Helical minibinder variants against Gp39

A tryptophan in a loop near the C-terminus of Gp39 marks one edge of the binding site, a stretch of largely hydrophobic helical surface bordered by loops and charged side chains. A 76-residue minibinder lays its first and third helices across it. The structures and binding effects described here all come from computation, and none has been measured.

Target sequence: MMGRKCFDKKRIILEDLNFQWEVKKIKKVKNLWNEGTSFKEIVKEVGREEDEVFLLLLHLARKGRIENRVGYIWGMQR

Starting binder: SNKELIKELIRDLIDMIRQDEAEGLLTAKTTAEGVSSVEAIIEGVEGDLLSDDEFLAKTARVLKAVREGKAALAAQ

Predicted complex (target, then binder):
Amino acid sequence: MMGRKCFDKKRIILEDLNFQWEVKKIKKVKNLWNEGTSFKEIVKEVGREEDEVFLLLLHLARKGRIENRVGYIWGMQR
Amino acid sequence: SNKELIKELIRDLIDMIRQDEAEGLLTAKTTAEGVSSVEAIIEGVEGDLLSDDEFLAKTARVLKAVREGKAALAAQ
């Protein structure tokens, strides 16, 4: 029922997700993104939860470590 | 810019939610709630009203609600 106010202190949300990433997996996500791989296929390739991969992509976009691509999350469709 | 890429990714989240509904993985109610929540996030980004932490937290909440909605429907 408590939903109207933010807590004063930050909390880790979505505790059921793993926000830790191996550096090699982050590089793999970046490479797949740059190659035009669809989001769904990136998820399959790295073996992580969709939520985890989507949040990683947002983090990378915010840090300027991925750039715009044709098709955005859909990638290059055939 | 980074802001435009972020907005496009968030708009793509709407498309993903609608695709899940089209595949029978989400109820119409959960879809409408998720889309409305994403639209609110886009407005917050456009108005520069969200800190980085608020943006990520709000986005993570939508992702969680969608995941839970899919799990609930699959379990019935």

At the outset, binder helix 1 runs from target R62 past L58 and F54 to that tryptophan, W74. Helix 3 crosses target L58 and L55 and reaches the loop around L14. Each mutant is made from the best design so far, the incumbent, and compared with it.

1. L5F and E8Q together are predicted to bind far better than the starting design. Binder F5, in helix 1, keeps the leucine's contacts with target A61, I66, E67 and N68, gives up Y72 and reaches W33, while binder Q8 rests against target Y72 as the glutamate did. Nearby, binder L9 leaves target W33, and binder N2 loses its hydrogen bond to the backbone of target R62. The phenyl ring plausibly fills this pocket more fully, though this mutant alone cannot divide the credit. Both substitutions are carried forward.

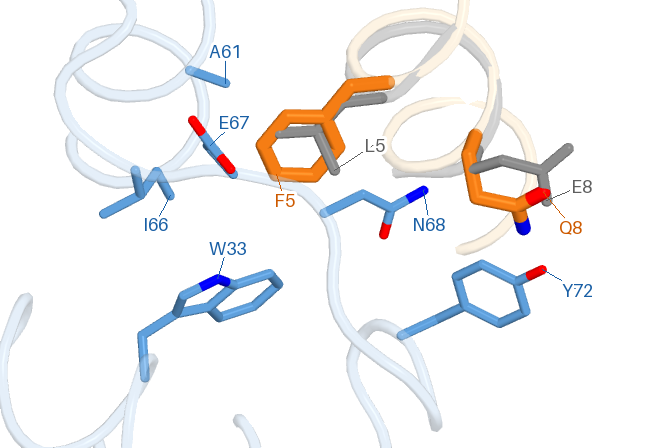
Binder L5F and E8Q, with old side chains in gray and new ones in orange, beside target W33, A61, I66, E67, N68 and Y72 in blue. In every panel, a dashed line is a polar contact in that particular model; the description keeps to bonds found in a majority of the models.

2. With F5W, the design is predicted to bind far worse. The indole touches everything the phenyl ring did and adds target Y72, while farther along the helix binder M16 loses target F54. The likely reading is that tryptophan is too bulky to sit here without disturbing helix 1, so touching more of the target need not mean fitting it better. F5 stays.

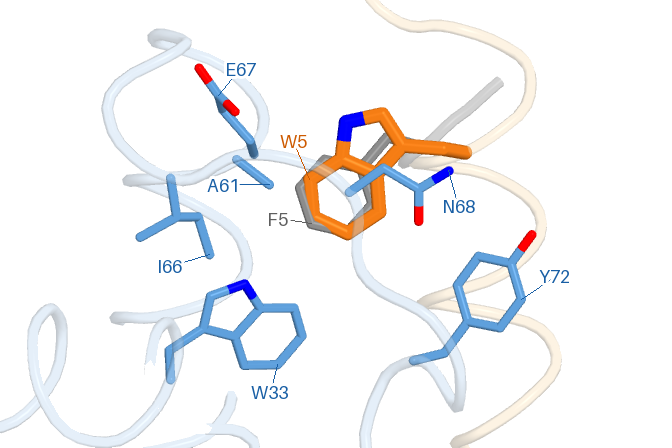
Binder F5W among target W33, A61, I66, E67, N68 and Y72.

3. A60I leaves predicted binding about the same. This helix 3 position meets target L14 and L55 with either side chain. Around it, binder T59 loses target F54 and L55, binder R61 loses target I13, and binder I6 picks up target L58. The extra hydrophobic bulk seems to be accommodated without finding a new partner, and the incumbent stands.

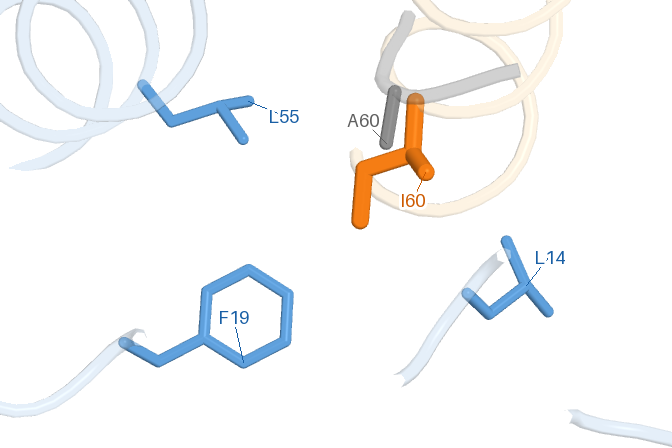
Binder A60I with target L14, F19 and L55.

4. The F5L mutant, which restores leucine while keeping Q8, is predicted to bind worse. Leucine has the same target neighbours as phenylalanine, W33, A61, I66, E67 and N68, and binder L9 regains W33. The difference presumably lies in how closely a flat ring and a branched aliphatic group match those surfaces. This comparison isolates position 5 and shows that F5 contributes in its own right, so it is retained.

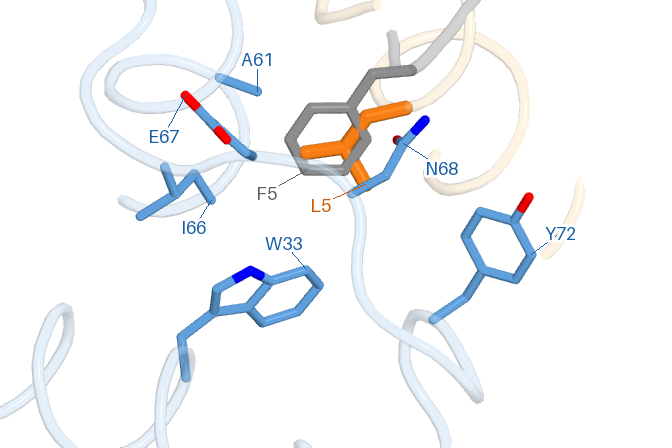
Binder F5L surrounded by target W33, A61, I66, E67, N68 and Y72.

5. Reversing a charge in helix 1 with D12K gives a mutant predicted to bind far worse. Binder D12 hydrogen-bonds to the backbone of target I73. Lysine lies along target F54, I73 and W74 but makes no such bond, and hydrophobic contacts made by binder I10, M16 and T59 drop away. A short carboxylate can accept a hydrogen bond from a backbone amide, which lysine's amine cannot, so D12 probably pins the helix to this loop. The aspartate is kept.

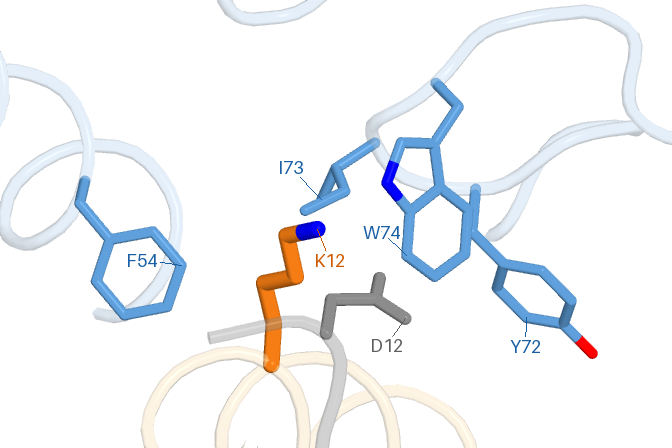
Binder D12K beside target F54, Y72, I73 and W74.

6. R61K makes no appreciable difference to predicted binding. The arginine, in helix 3, leans on target I13, whereas the lysine finds no lasting partner. Elsewhere, binder N2 recovers its hydrogen bond to the backbone of target R62. The contact with I13 appears to be of little value, and the incumbent is unchanged.

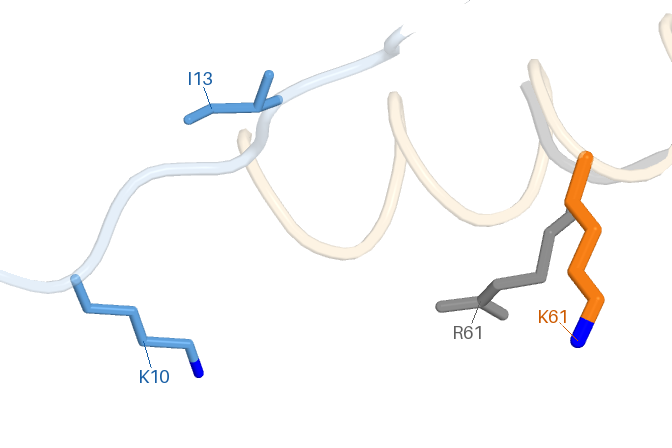
Binder R61K near target K10 and I13.

7. F5H is predicted to bind far worse. Histidine stays against target A61, I66, E67 and N68 and even forms hydrogen bonds to the backbone of I66 and N68, but it no longer reaches W33, which binder L9 touches instead. Burying a smaller, polar ring means stripping water from it, and the new bonds apparently do not repay that cost and the lost aromatic contact. Phenylalanine remains.

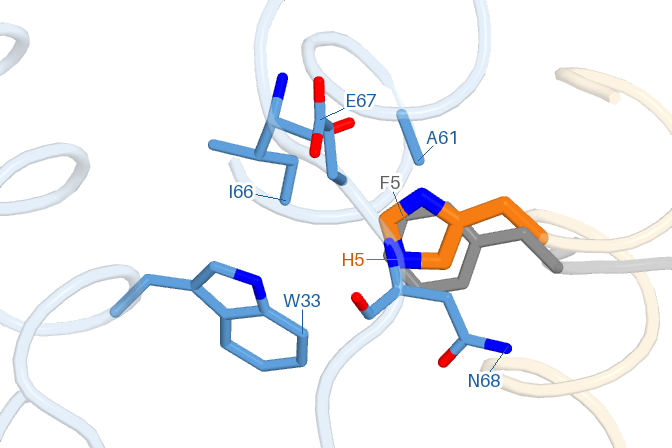
Binder F5H with target W33, A61, I66, E67 and N68.

8. The A60T mutant is predicted to bind about as well as the incumbent. Where alanine sits against target L14 and L55, threonine only grazes L55. Binder T59 and R61 shed the same contacts as with isoleucine, while binder N2 and I6 gain target R62 and L58, respectively. Either β-branched residue may shift the binder a little at no net cost. Alanine stays.

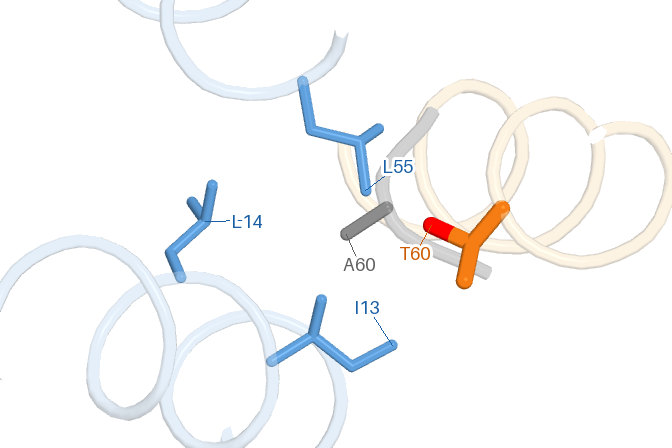
Binder A60T next to target I13, L14 and L55.

9. K64E, a charge reversal in helix 3, is neutral for predicted binding. The lysine only brushes target I13, D16 and D51. Glutamate settles against target I13 and L14 and hydrogen-bonds to the L14 backbone, but it also brings its negative charge close to target D16, and binder T59 and A60 lose target L55. These gains and losses may cancel, and the substitution is not adopted.

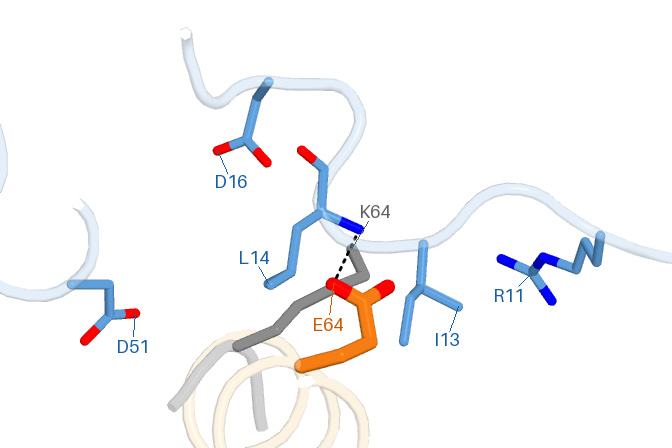
Binder K64E with target R11, I13, L14, D16 and D51.

10. With I6V, the design is predicted to bind better. In the incumbent, this helix 1 isoleucine touches only target R62, whereas the smaller valine touches both A61 and R62. Binder N2 regains its hydrogen bond to the R62 backbone, although binder R61 loses target I13 and binder R67 loses its salt bridge to target D16. Removing a methyl group may let the start of the helix sit more snugly. This mutant becomes the incumbent.

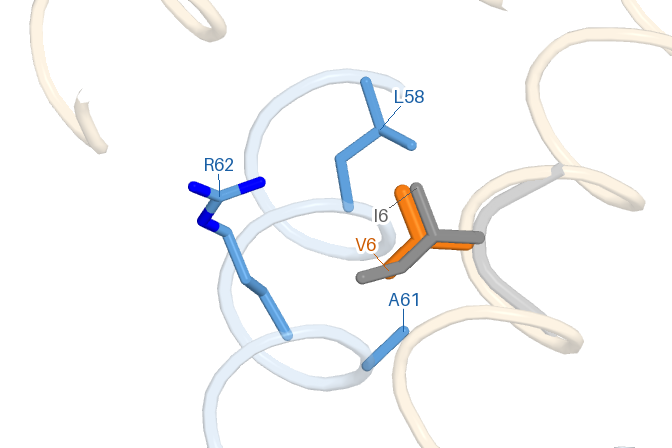
Binder I6V beside target L58, A61 and R62.

11. D53S has essentially no effect on predicted binding. Neither aspartate nor serine at this helix 3 position holds a contact with Gp39, and the rest of the interface is unaltered. That fits a side chain lying outside the binding surface, and D53 is left in place.

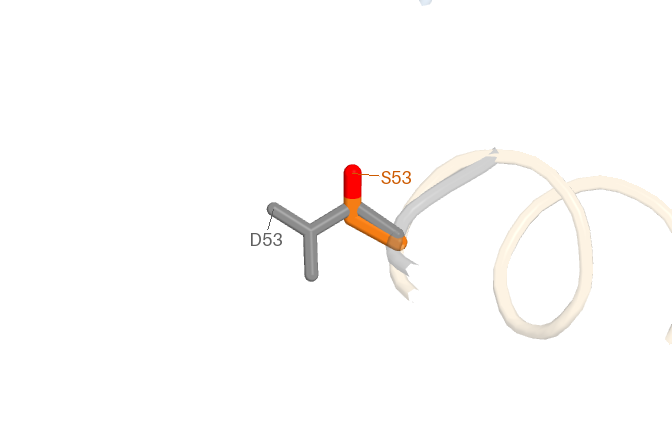
Binder D53S, with the old binder laid onto the new pose and no target residue near enough to draw.

12. The I10L mutant is predicted to bind better. Both isomers rest against target L58 from helix 1. Binder N2 gains contact with target R62, while binder D52 is less closely packed against R62 and binder A60 loses target L55. These shifts do not clearly explain the gain. Leucine favors a helix more than isoleucine does, and its shape may suit L58 better. L10 is carried forward in the new incumbent.

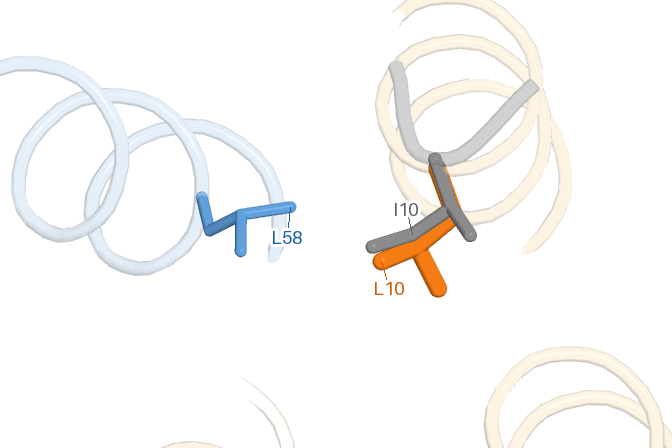
Binder I10L against target L58.

13. R61K, now in a background with V6 and L10, leaves predicted binding level again. The arginine here just skims target E15, and the lysine makes fuller contact with it, though without a salt bridge. Two neutral results in different backgrounds suggest that either long, basic side chain will serve at this rim position. The incumbent keeps R61.

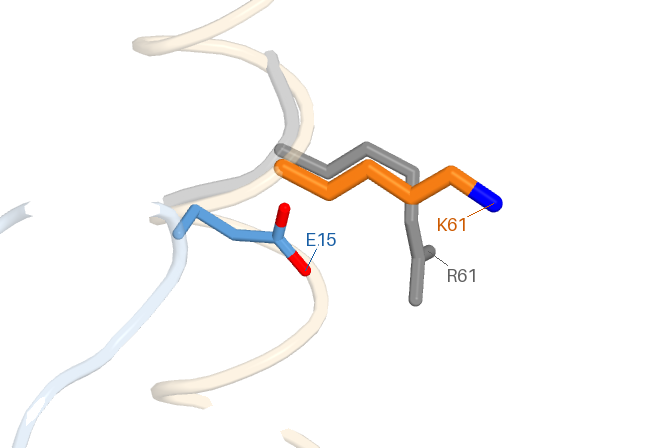
Binder R61K next to target E15.

14. Combining F5M with K70H gives a design predicted to bind far worse. Methionine retains the ring's contacts with target W33, A61, I66, E67 and N68, and binder A60 regains target L55. At binder position 70, in helix 3, neither lysine nor histidine engages the target consistently. Suspicion therefore falls on trading a rigid ring for a flexible chain at an already sensitive position, but K70H is never tested alone and cannot be cleared. Neither substitution is kept.

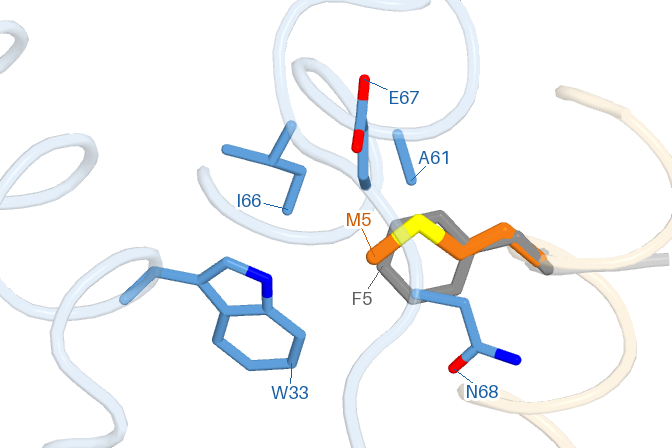
Binder F5M among target W33, A61, I66, E67 and N68.

15. D15M is predicted to bind much as the incumbent does. Both side chains lie against target W74 from helix 1, and no other contact changes. Methionine is usually a good partner for an indole, but this edge of the site may be too exposed for added hydrophobicity to pay. The aspartate stays.

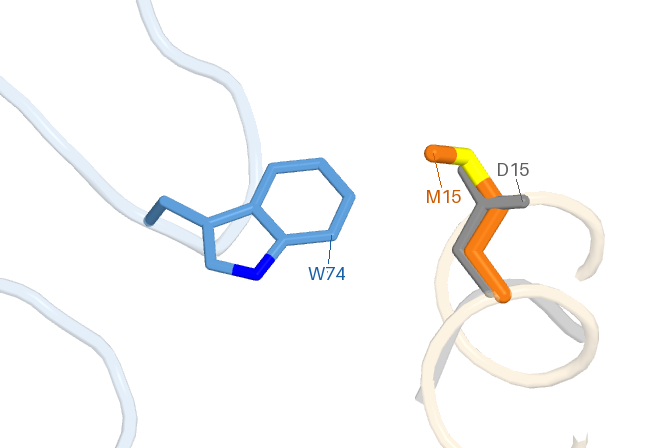
Binder D15M alongside target W74.

16. S51T brings no real change in predicted binding. The residue sits in the binder loop just before helix 3 and makes only glancing contact with target R62, whether as serine or as threonine. The added methyl group seems to find nothing to bury itself against, and the incumbent holds.

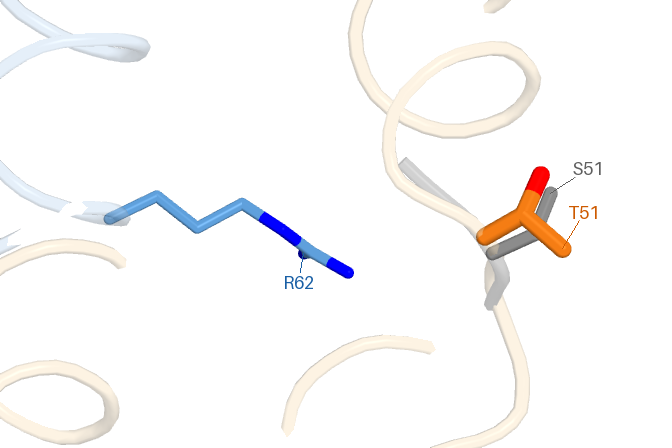
Binder S51T near target R62.

The best design overall is mutant 12, which carries L5F, I6V, E8Q and I10L, all in helix 1. It is predicted to bind far better than the start, and its interface is modelled with confidence.

Final binder: SNKEFVKQLLRDLIDMIRQDEAEGLLTAKTTAEGVSSVEAIIEGVEGDLLSDDEFLAKTARVLKAVREGKAALAAQ

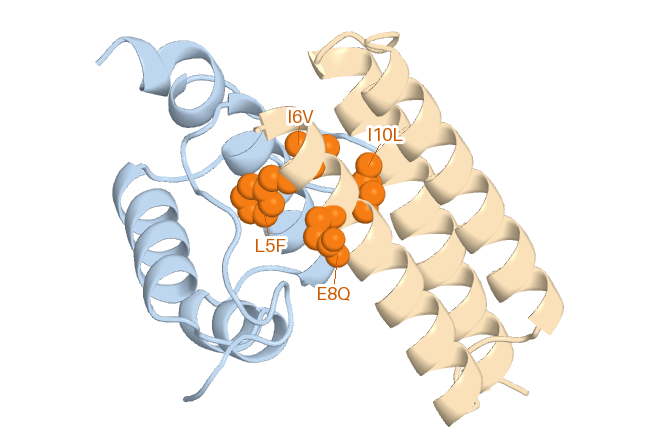
The final complex, with Gp39 in pale blue, the binder in pale orange and the side chains that differ from the start as orange spheres.

What the predictions favor against Gp39 is, above all, a closely fitted helix 1. Binder position 5 does best with phenylalanine in the pocket formed by target W33, A61, I66, E67 and N68. Valine is preferred to isoleucine at binder position 6, against target A61 and R62, and leucine to isoleucine at position 10, against target L58. Binder position 12 favors aspartate, which hydrogen-bonds to the backbone of target I73. Binder Q8 sits beside target Y72, though its own contribution is unresolved.

The modelled interface also rests on positions that are never varied. Binder L9, L13, M16, F55, T59 and L63 cover the hydrophobic surface of target F39, F54, L55 and L58. Salt bridges flank that patch, from binder D52 to target R62 and K63 and from binder R67 to target D51.

The predictions argue against lysine at binder position 12 and against a larger ring, a polar ring or leucine at position 5, and probably methionine there as well. They are indifferent to the substitutions tried at binder positions 15, 51, 53, 60, 61 and 64. They reward side chains of well-matched size and shape along helix 1, with the hydrogen bond to target I73 intact.